# An antibody Fv against an actinomycete acyl carrier protein

Target, an acyl carrier protein from Actinomycetes: MTDVYQQLVEILTTRFETEPDEIGPDVTFEELDLDSLFMVELALVLQKEFNVKIADEDATPRTTIGALAGVIEASLSRAA

Starting antibody Fv: VH: DVQLKQSGPGLVQPSQSLSITCTVSGFSLSSKSVHWVRQSPGKGLEWLGVIWSGGGTRYNAAFISRLTISKDNSKSQVFFKMNSLQANDTGIYYCGRLIGGGEPYYWGQGTSVTVSS VL: DIQMTQTTSSLSASLGDRVTISCRASQDIYNALNWYQQKPDGTVKLLIYYTSNLQSGVPSRFSGSGSGTDYSLTISNLEQEDIATYFCQQYFKYPRTFGGGTKLEIK

Binder residues carry the prefix H: (heavy chain) or L: (light chain), and target residues carry none. Numbering is sequential along each chain. All structures and outcomes were computed, and none was measured.

The site was an acidic patch of loops and helices. In the starting model, Glu19 formed salt bridges with H:Lys32 and H:Arg97, and Glu31 with H:Arg58. Asp21 was surrounded by H:Ser33, H:His35, H:Ile99, L:Tyr94 and L:Arg96. H:Trp52 lay against Glu22, Val27 and Leu32, while the light chain reached Thr2, Tyr5 and Pro25.

## Step 1: H:Trp52 to Asn, H:Gly54 to Lys and L:Lys93 to Asn

With these substitutions introduced, binding was predicted to weaken. The variant could not be placed confidently on the target. H:Gly54 had made no steady contact, but H:Trp52 had covered Glu22, Val27 and Leu32, and L:Lys93 had rested on Pro25. Losing the indole's broad surface was a plausible cause, though not an isolated one. The starting design remained the running best.

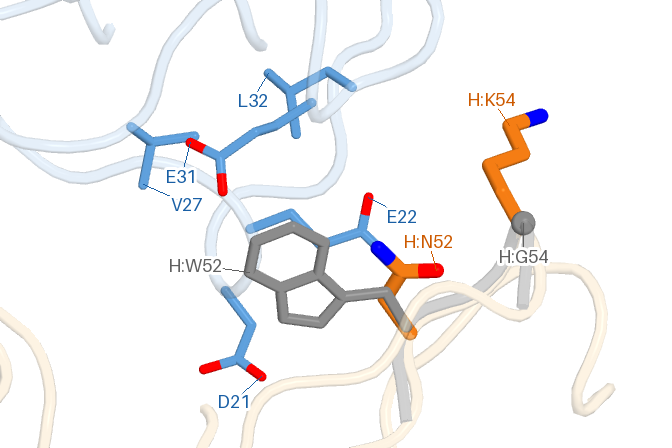
H:Trp52 to Asn and H:Gly54 to Lys, laid onto the earlier pose near Glu22, Val27 and Leu32, with old side chains gray, new ones orange and target residues blue. Only one of the repeated predictions is pictured each time, with dashes for its possible hydrogen bonds; some don't hold up in repeat predictions, and the text doesn't count them.

## Step 2: H:Gly101 to Lys

This substitution left predicted binding about the same. Neither glycine nor lysine at this CDR-H3 position held a steady contact, so the added charge found no partner despite the target's acidity. Glycine stayed.

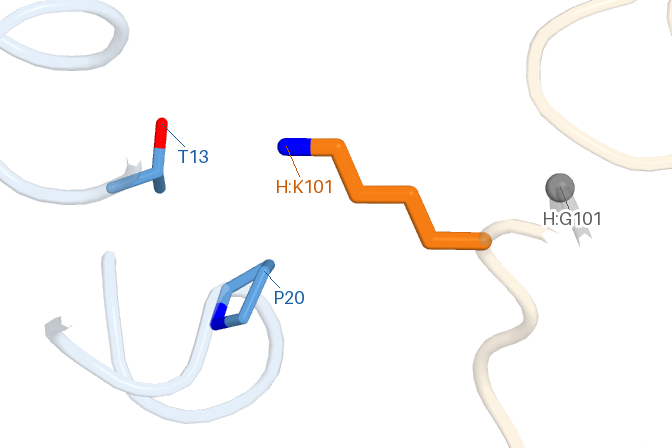
H:Gly101 to Lys, with Thr13 and Pro20.

## Step 3: H:Ile99 to Leu

The binder bearing this substitution performed like the running best in the predictions. Leucine kept isoleucine's packing against Asp21 and added Pro20, while L:Tyr30 and L:Phe92 picked up Met1. The two isomers appeared interchangeable at this CDR-H3 position, and isoleucine was retained.

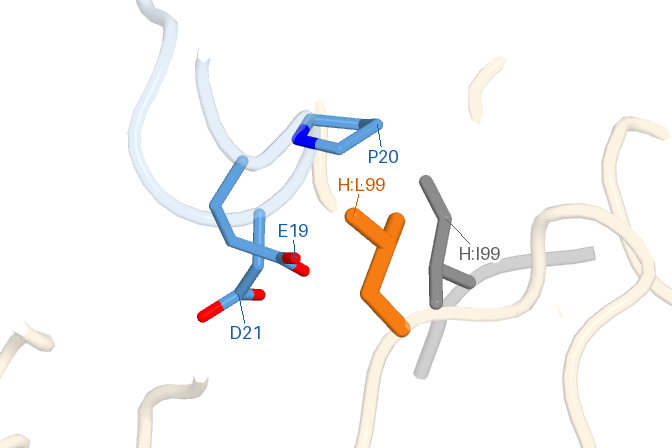
H:Ile99 to Leu, with Glu19, Pro20 and Asp21.

## Step 4: L:Ala32 to Tyr

All told, this variant was predicted to bind more strongly. Alanine in CDR-L1 had made no lasting contact, whereas tyrosine brushed Tyr5, Gln6 and Val9 on the target's first helix. The contact was light, but a ring with a polar tip plausibly suited this partly nonpolar surface. The variant became the running best.

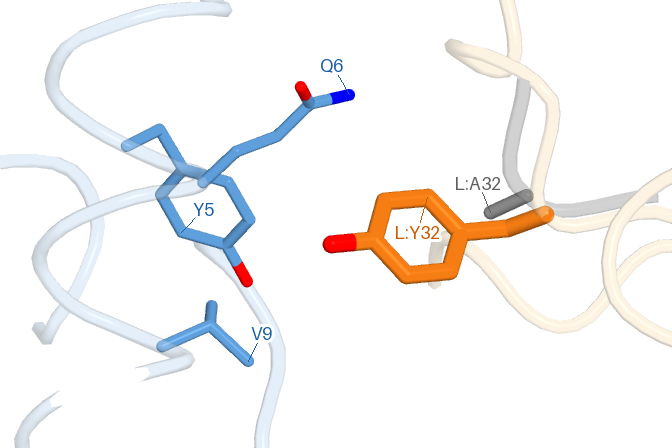
L:Ala32 to Tyr, with Tyr5, Gln6 and Val9.

## Step 5: H:Arg97 to Lys

With lysine introduced here, binding was expected to stay about the same. The shorter side chain lost arginine's salt bridge from CDR-H3 to Glu19 and found no replacement, suggesting that this ion pair contributed little. Arginine stayed.

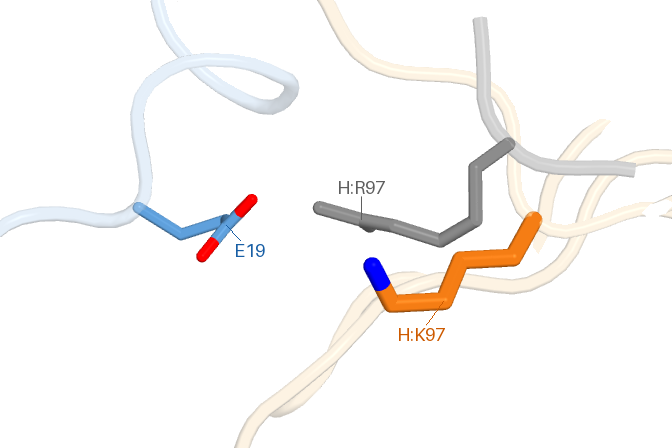
H:Arg97 to Lys, with Glu19.

## Step 6: L:Tyr94 to Trp

This substitution greatly weakened predicted binding. The CDR-L3 tyrosine had hydrogen-bonded to the backbone of Asp21 and packed against Val27. Tryptophan did neither and lay against Asp26 instead. The position seemed to depend on tyrosine's shape and hydroxyl, which a larger ring could not reproduce, so tyrosine was kept.

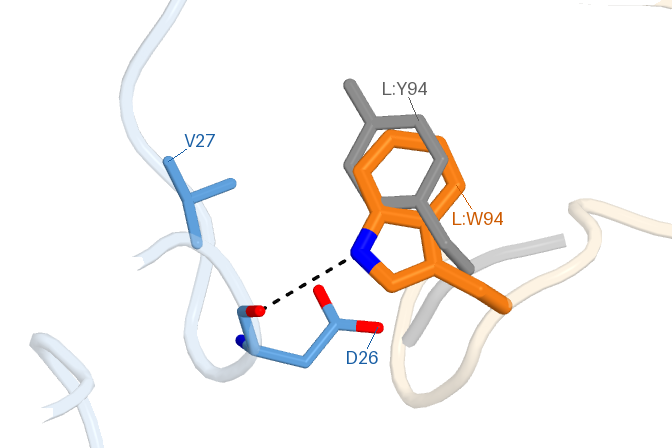
L:Tyr94 to Trp, with Asp26 and Val27, the old binder laid onto the new pose.

## Step 7: H:His35 to Asn

The binder bearing this substitution was predicted to outperform the running best. Asparagine preserved histidine's hydrogen bond from CDR-H1 to Asp21 without pressing against that residue. Nearby, H:Ser33 gained packing on Asp21 and hydrogen bonds to Glu19, while H:Lys32 lost its Glu19 salt bridge. The smaller donor may have let the acidic loop settle more closely. It was carried forward.

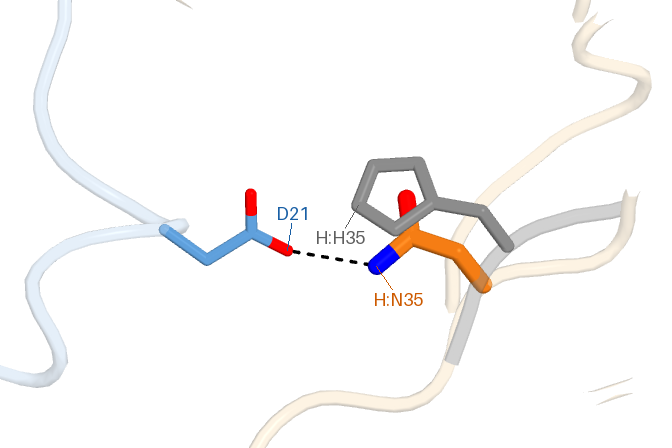
H:His35 to Asn, with Asp21.

## Step 8: H:Gly101 to Lys

Tried on this newer background, the lysine variant bound no differently in the predictions. Where glycine had no partner, lysine now formed a salt bridge with Glu10 and a hydrogen bond to Thr13, but H:Arg58 lost a hydrogen bond to the Asp26 backbone. The changes may have offset each other, and glycine again stayed.

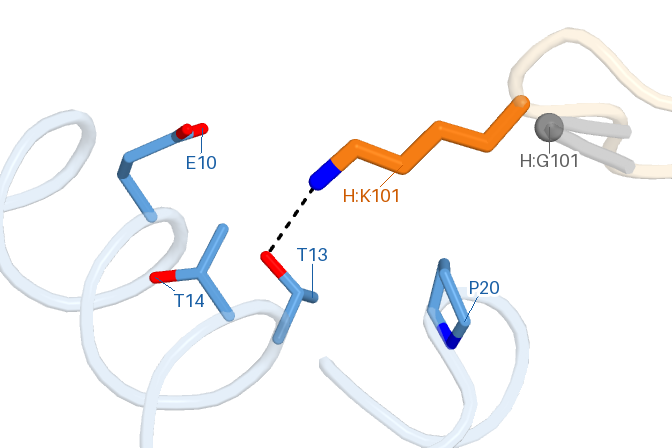
H:Gly101 to Lys, with Glu10, Thr13, Thr14 and Pro20.

## Step 9: L:Tyr32 to Leu, L:Tyr50 to Ile and L:Tyr94 to Glu

With these substitutions introduced, binding was predicted to weaken sharply, and no reliable pose emerged. L:Tyr32 and L:Tyr50 had both hydrogen-bonded to Gln6, which aliphatic side chains cannot do, and had packed on Tyr5 and Gln6 respectively. Glutamate put a negative charge where L:Tyr94 had bonded to the Asp21 backbone. Any of these might have been responsible, and none was kept.

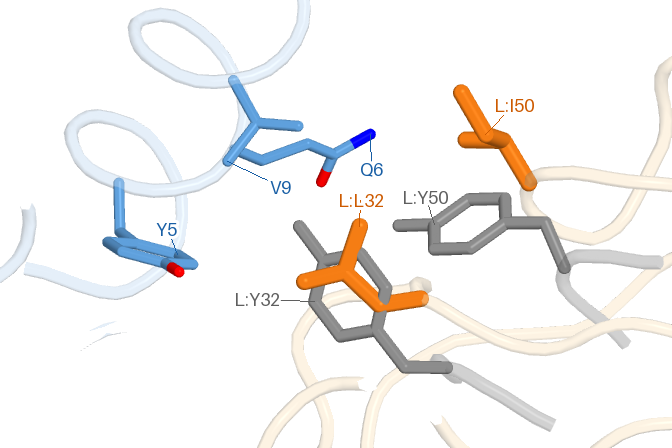
L:Tyr32 to Leu and L:Tyr50 to Ile, with Tyr5, Gln6 and Val9.

## Step 10: H:Arg97 to Lys, L:Tyr50 to His and L:Arg96 to Val

Together these substitutions greatly weakened predicted binding. Valine lost L:Arg96's salt bridge and backbone hydrogen bond to Asp21, and histidine only grazed Gln6, tyrosine's former partner. The pose shifted, with H:Lys97 pairing with Asp21 instead of Glu19 and H:Ser33 losing its hydrogen bonds to both. Since H:Arg97 to Lys had been neutral alone, the light-chain changes were the likelier causes. All were discarded.

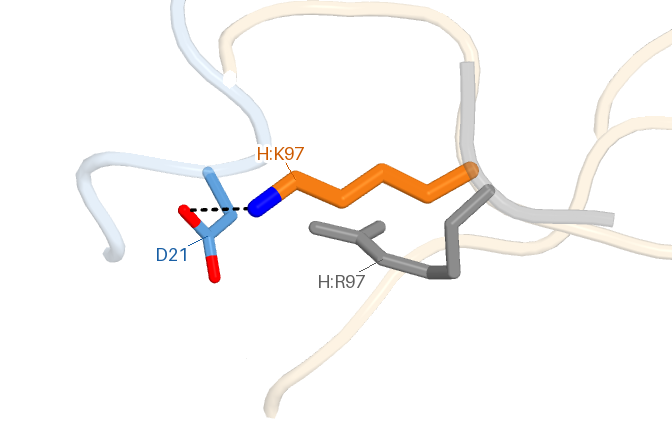
H:Arg97 to Lys, with Asp21, the old binder laid onto the new pose.

## Step 11: H:Lys32 to Arg, H:Ser33 to Asn and H:Gly56 to Arg

The binder bearing these substitutions fell far below the running best in the predictions, and its placement was uncertain. H:Lys32 and H:Gly56 had only skimmed Glu19 and Glu31 respectively, but H:Ser33 had hydrogen-bonded to Glu19 and Asp21. Larger side chains may have crowded these spots, though their effects could not be separated. The running best stood.

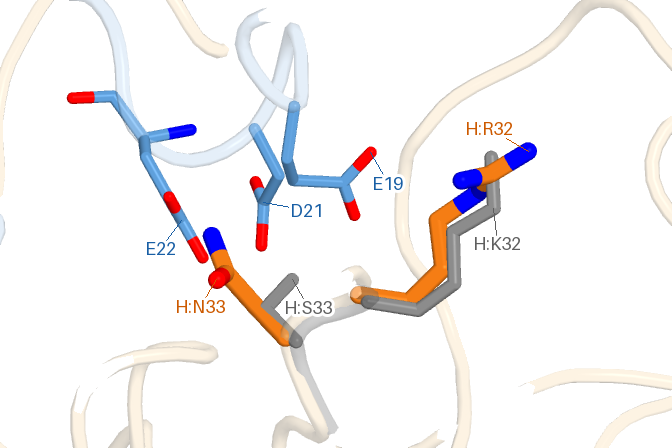
H:Ser33 to Asn and H:Lys32 to Arg, laid onto the earlier pose near Glu19, Asp21 and Glu22.

## Step 12: L:Phe92 to Tyr

All told, this variant was predicted to bind no differently. The CDR-L3 ring stayed against Pro25 and gave up Met1, and its new hydroxyl found no partner. Either aromatic seemed adequate, and phenylalanine remained.

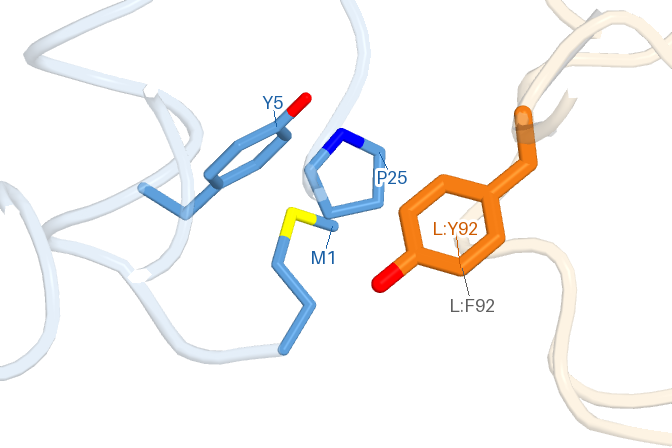
L:Phe92 to Tyr, with Met1, Tyr5 and Pro25.

## Step 13: H:Trp52 to Leu, H:Arg58 to His and L:Phe92 to Tyr

With these substitutions introduced, binding was expected to weaken severely. Leucine kept tryptophan's contacts with Glu22 and Glu31 but lost Val27 and Leu32. Histidine touched Val27 but lacked arginine's salt bridges to Asp26 and Glu31. L:Tyr92 moved from Met1 and Pro25 to Tyr5, but that substitution had been neutral alone, so suspicion fell on the CDR-H2 pair. None was adopted.

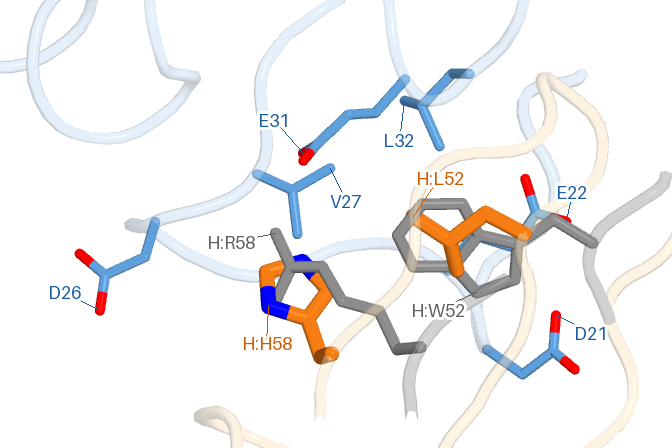
H:Trp52 to Leu and H:Arg58 to His, with Glu22, Asp26, Val27, Glu31 and Leu32.

## Step 14: H:Ser53 to Lys

This substitution strengthened predicted binding. Serine in CDR-H2 had hydrogen-bonded to Glu22. Lysine packed against that glutamate, formed a salt bridge with it and reached the backbone of Glu17. H:Trp52 and L:Arg96 also gained hydrogen bonds to the backbones of Asp21 and Ile23 respectively. A long cation apparently suited this acidic stretch, and the variant became the running best.

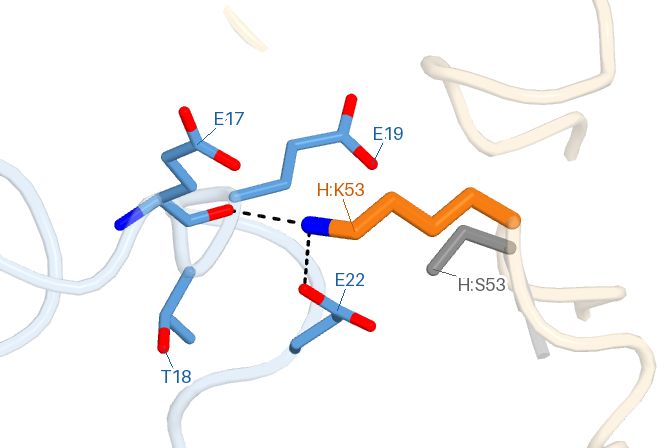
H:Ser53 to Lys, with Glu17, Thr18, Glu19 and Glu22.

## Step 15: H:Arg58 to Asn

The binder bearing this substitution was predicted to underperform the running best by a wide margin. Arginine had bridged Asp26 and Glu31 and bonded to the Asp26 backbone, whereas the short, neutral asparagine held nothing. The pose shifted, and the light chain lost contacts with Met1 and Gln6. Arginine thus appeared to anchor the whole orientation, and it was retained.

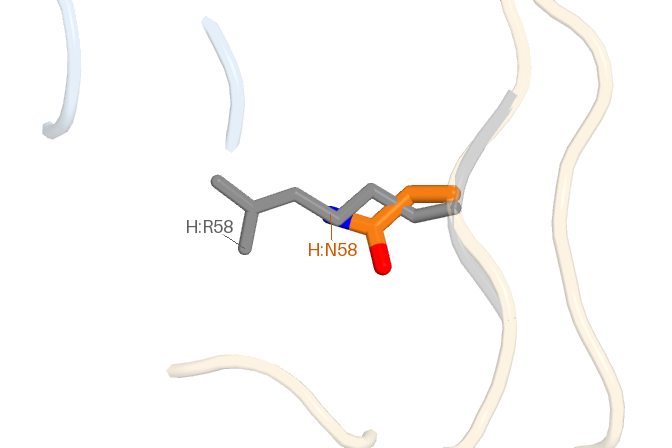
H:Arg58 to Asn, the old binder laid onto the new pose, with no target residue near enough to draw.

## Step 16: L:Arg96 to Phe

All told, this variant was predicted to bind far more weakly. Phenylalanine made no steady contact where the CDR-L3 arginine had paired with Asp21 and bonded to the backbones of Asp21 and Ile23. New salt bridges from H:Arg97 to Asp21 and H:Lys32 to Glu19 did not compensate. As the valine in step 10 had hinted, this position seemed to need a charged hydrogen-bond donor. Arginine stayed.

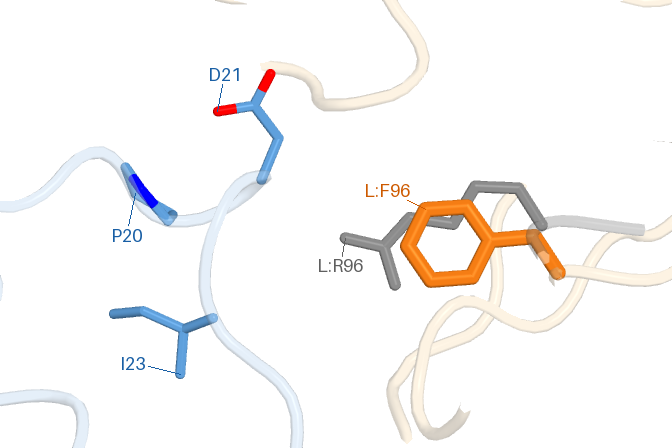
L:Arg96 to Phe, with Pro20, Asp21 and Ile23.

## Step 17: H:Ile99 to Thr, H:Gly101 to Lys and L:Phe92 to Tyr

With these substitutions introduced, binding was predicted to improve. Threonine touched Pro20 and Asp21 more lightly than isoleucine had, lysine added a salt bridge to Glu10, and L:Tyr92 exchanged Met1 for Tyr5 while keeping Pro25. L:Tyr32 gained packing on Tyr5 and Val9 but lost its Gln6 hydrogen bond. The lysine and tyrosine had each been neutral on earlier backgrounds, and threonine was never tried alone, so the gain could be credited only to the combination. All three were carried forward.

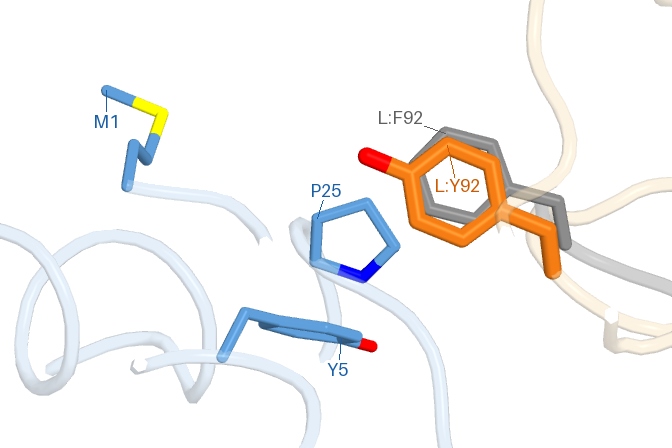
L:Phe92 to Tyr, with Met1, Tyr5 and Pro25.

## Step 18: H:Ser33 to Tyr, H:Gly100 to Asp and H:Lys101 to His

These substitutions weakened predicted binding. Tyrosine spread across Glu19, Asp21 and Glu22, keeping serine's hydrogen bond to Asp21 but not those to Glu19. Aspartate lost glycine's slight touch on Pro20, and histidine rested on Pro20 instead of pairing with Glu10. H:Asn35 and H:Lys53 also lost their polar links to Asp21 and Glu22 respectively. Crowding and a less positive CDR-H3 were both plausible causes, and the changes were dropped.

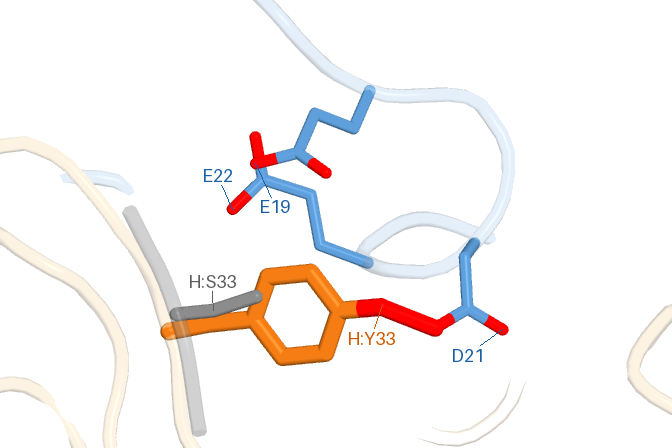
H:Ser33 to Tyr, with Glu19, Asp21 and Glu22.

## The resulting design

The best design overall came from step 17: VH: DVQLKQSGPGLVQPSQSLSITCTVSGFSLSSKSVNWVRQSPGKGLEWLGVIWKGGGTRYNAAFISRLTISKDNSKSQVFFKMNSLQANDTGIYYCGRLTGKGEPYYWGQGTSVTVSS VL: DIQMTQTTSSLSASLGDRVTISCRASQDIYNYLNWYQQKPDGTVKLLIYYTSNLQSGVPSRFSGSGSGTDYSLTISNLEQEDIATYFCQQYYKYPRTFGGGTKLEIK

It carried H:His35 to Asn, H:Ser53 to Lys, H:Ile99 to Thr, H:Gly101 to Lys, L:Ala32 to Tyr and L:Phe92 to Tyr. It was predicted to bind far better than the starting Fv, with a confidently modelled interface.

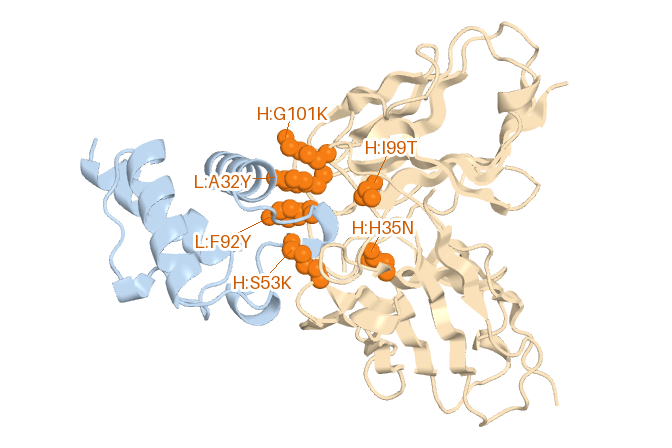
The final complex, with the target pale blue, the binder pale orange and side chains that differ from the start as orange spheres.

## What this target wants from a binder

The predictions favored long cations in specific places: H:Arg58 between Asp26 and Glu31, H:Lys53 beside Glu22, and L:Arg96, which in the final model bonded to the backbones of Pro20 and Ile23. Salt bridges from H:97 and H:101 mattered little when tested singly.

Around Glu19 and Asp21, the models favored compact hydrogen-bonding residues, H:Asn35 and probably H:Ser33. They also favored L:Tyr94 against the Asp21 backbone and L:Tyr32 against the first helix. H:Trp52 over Val27 and Leu32 and L:Tyr50 at Gln6 looked worth keeping, although they were changed only in combinations. L:92 accepted phenylalanine or tyrosine.

The predictions argued against a short, neutral residue at H:58, a nonpolar one at L:96 and tryptophan at L:94. More tentatively, they disfavored enlarging H:33, shrinking H:52 or adding carboxylates opposite this acidic surface.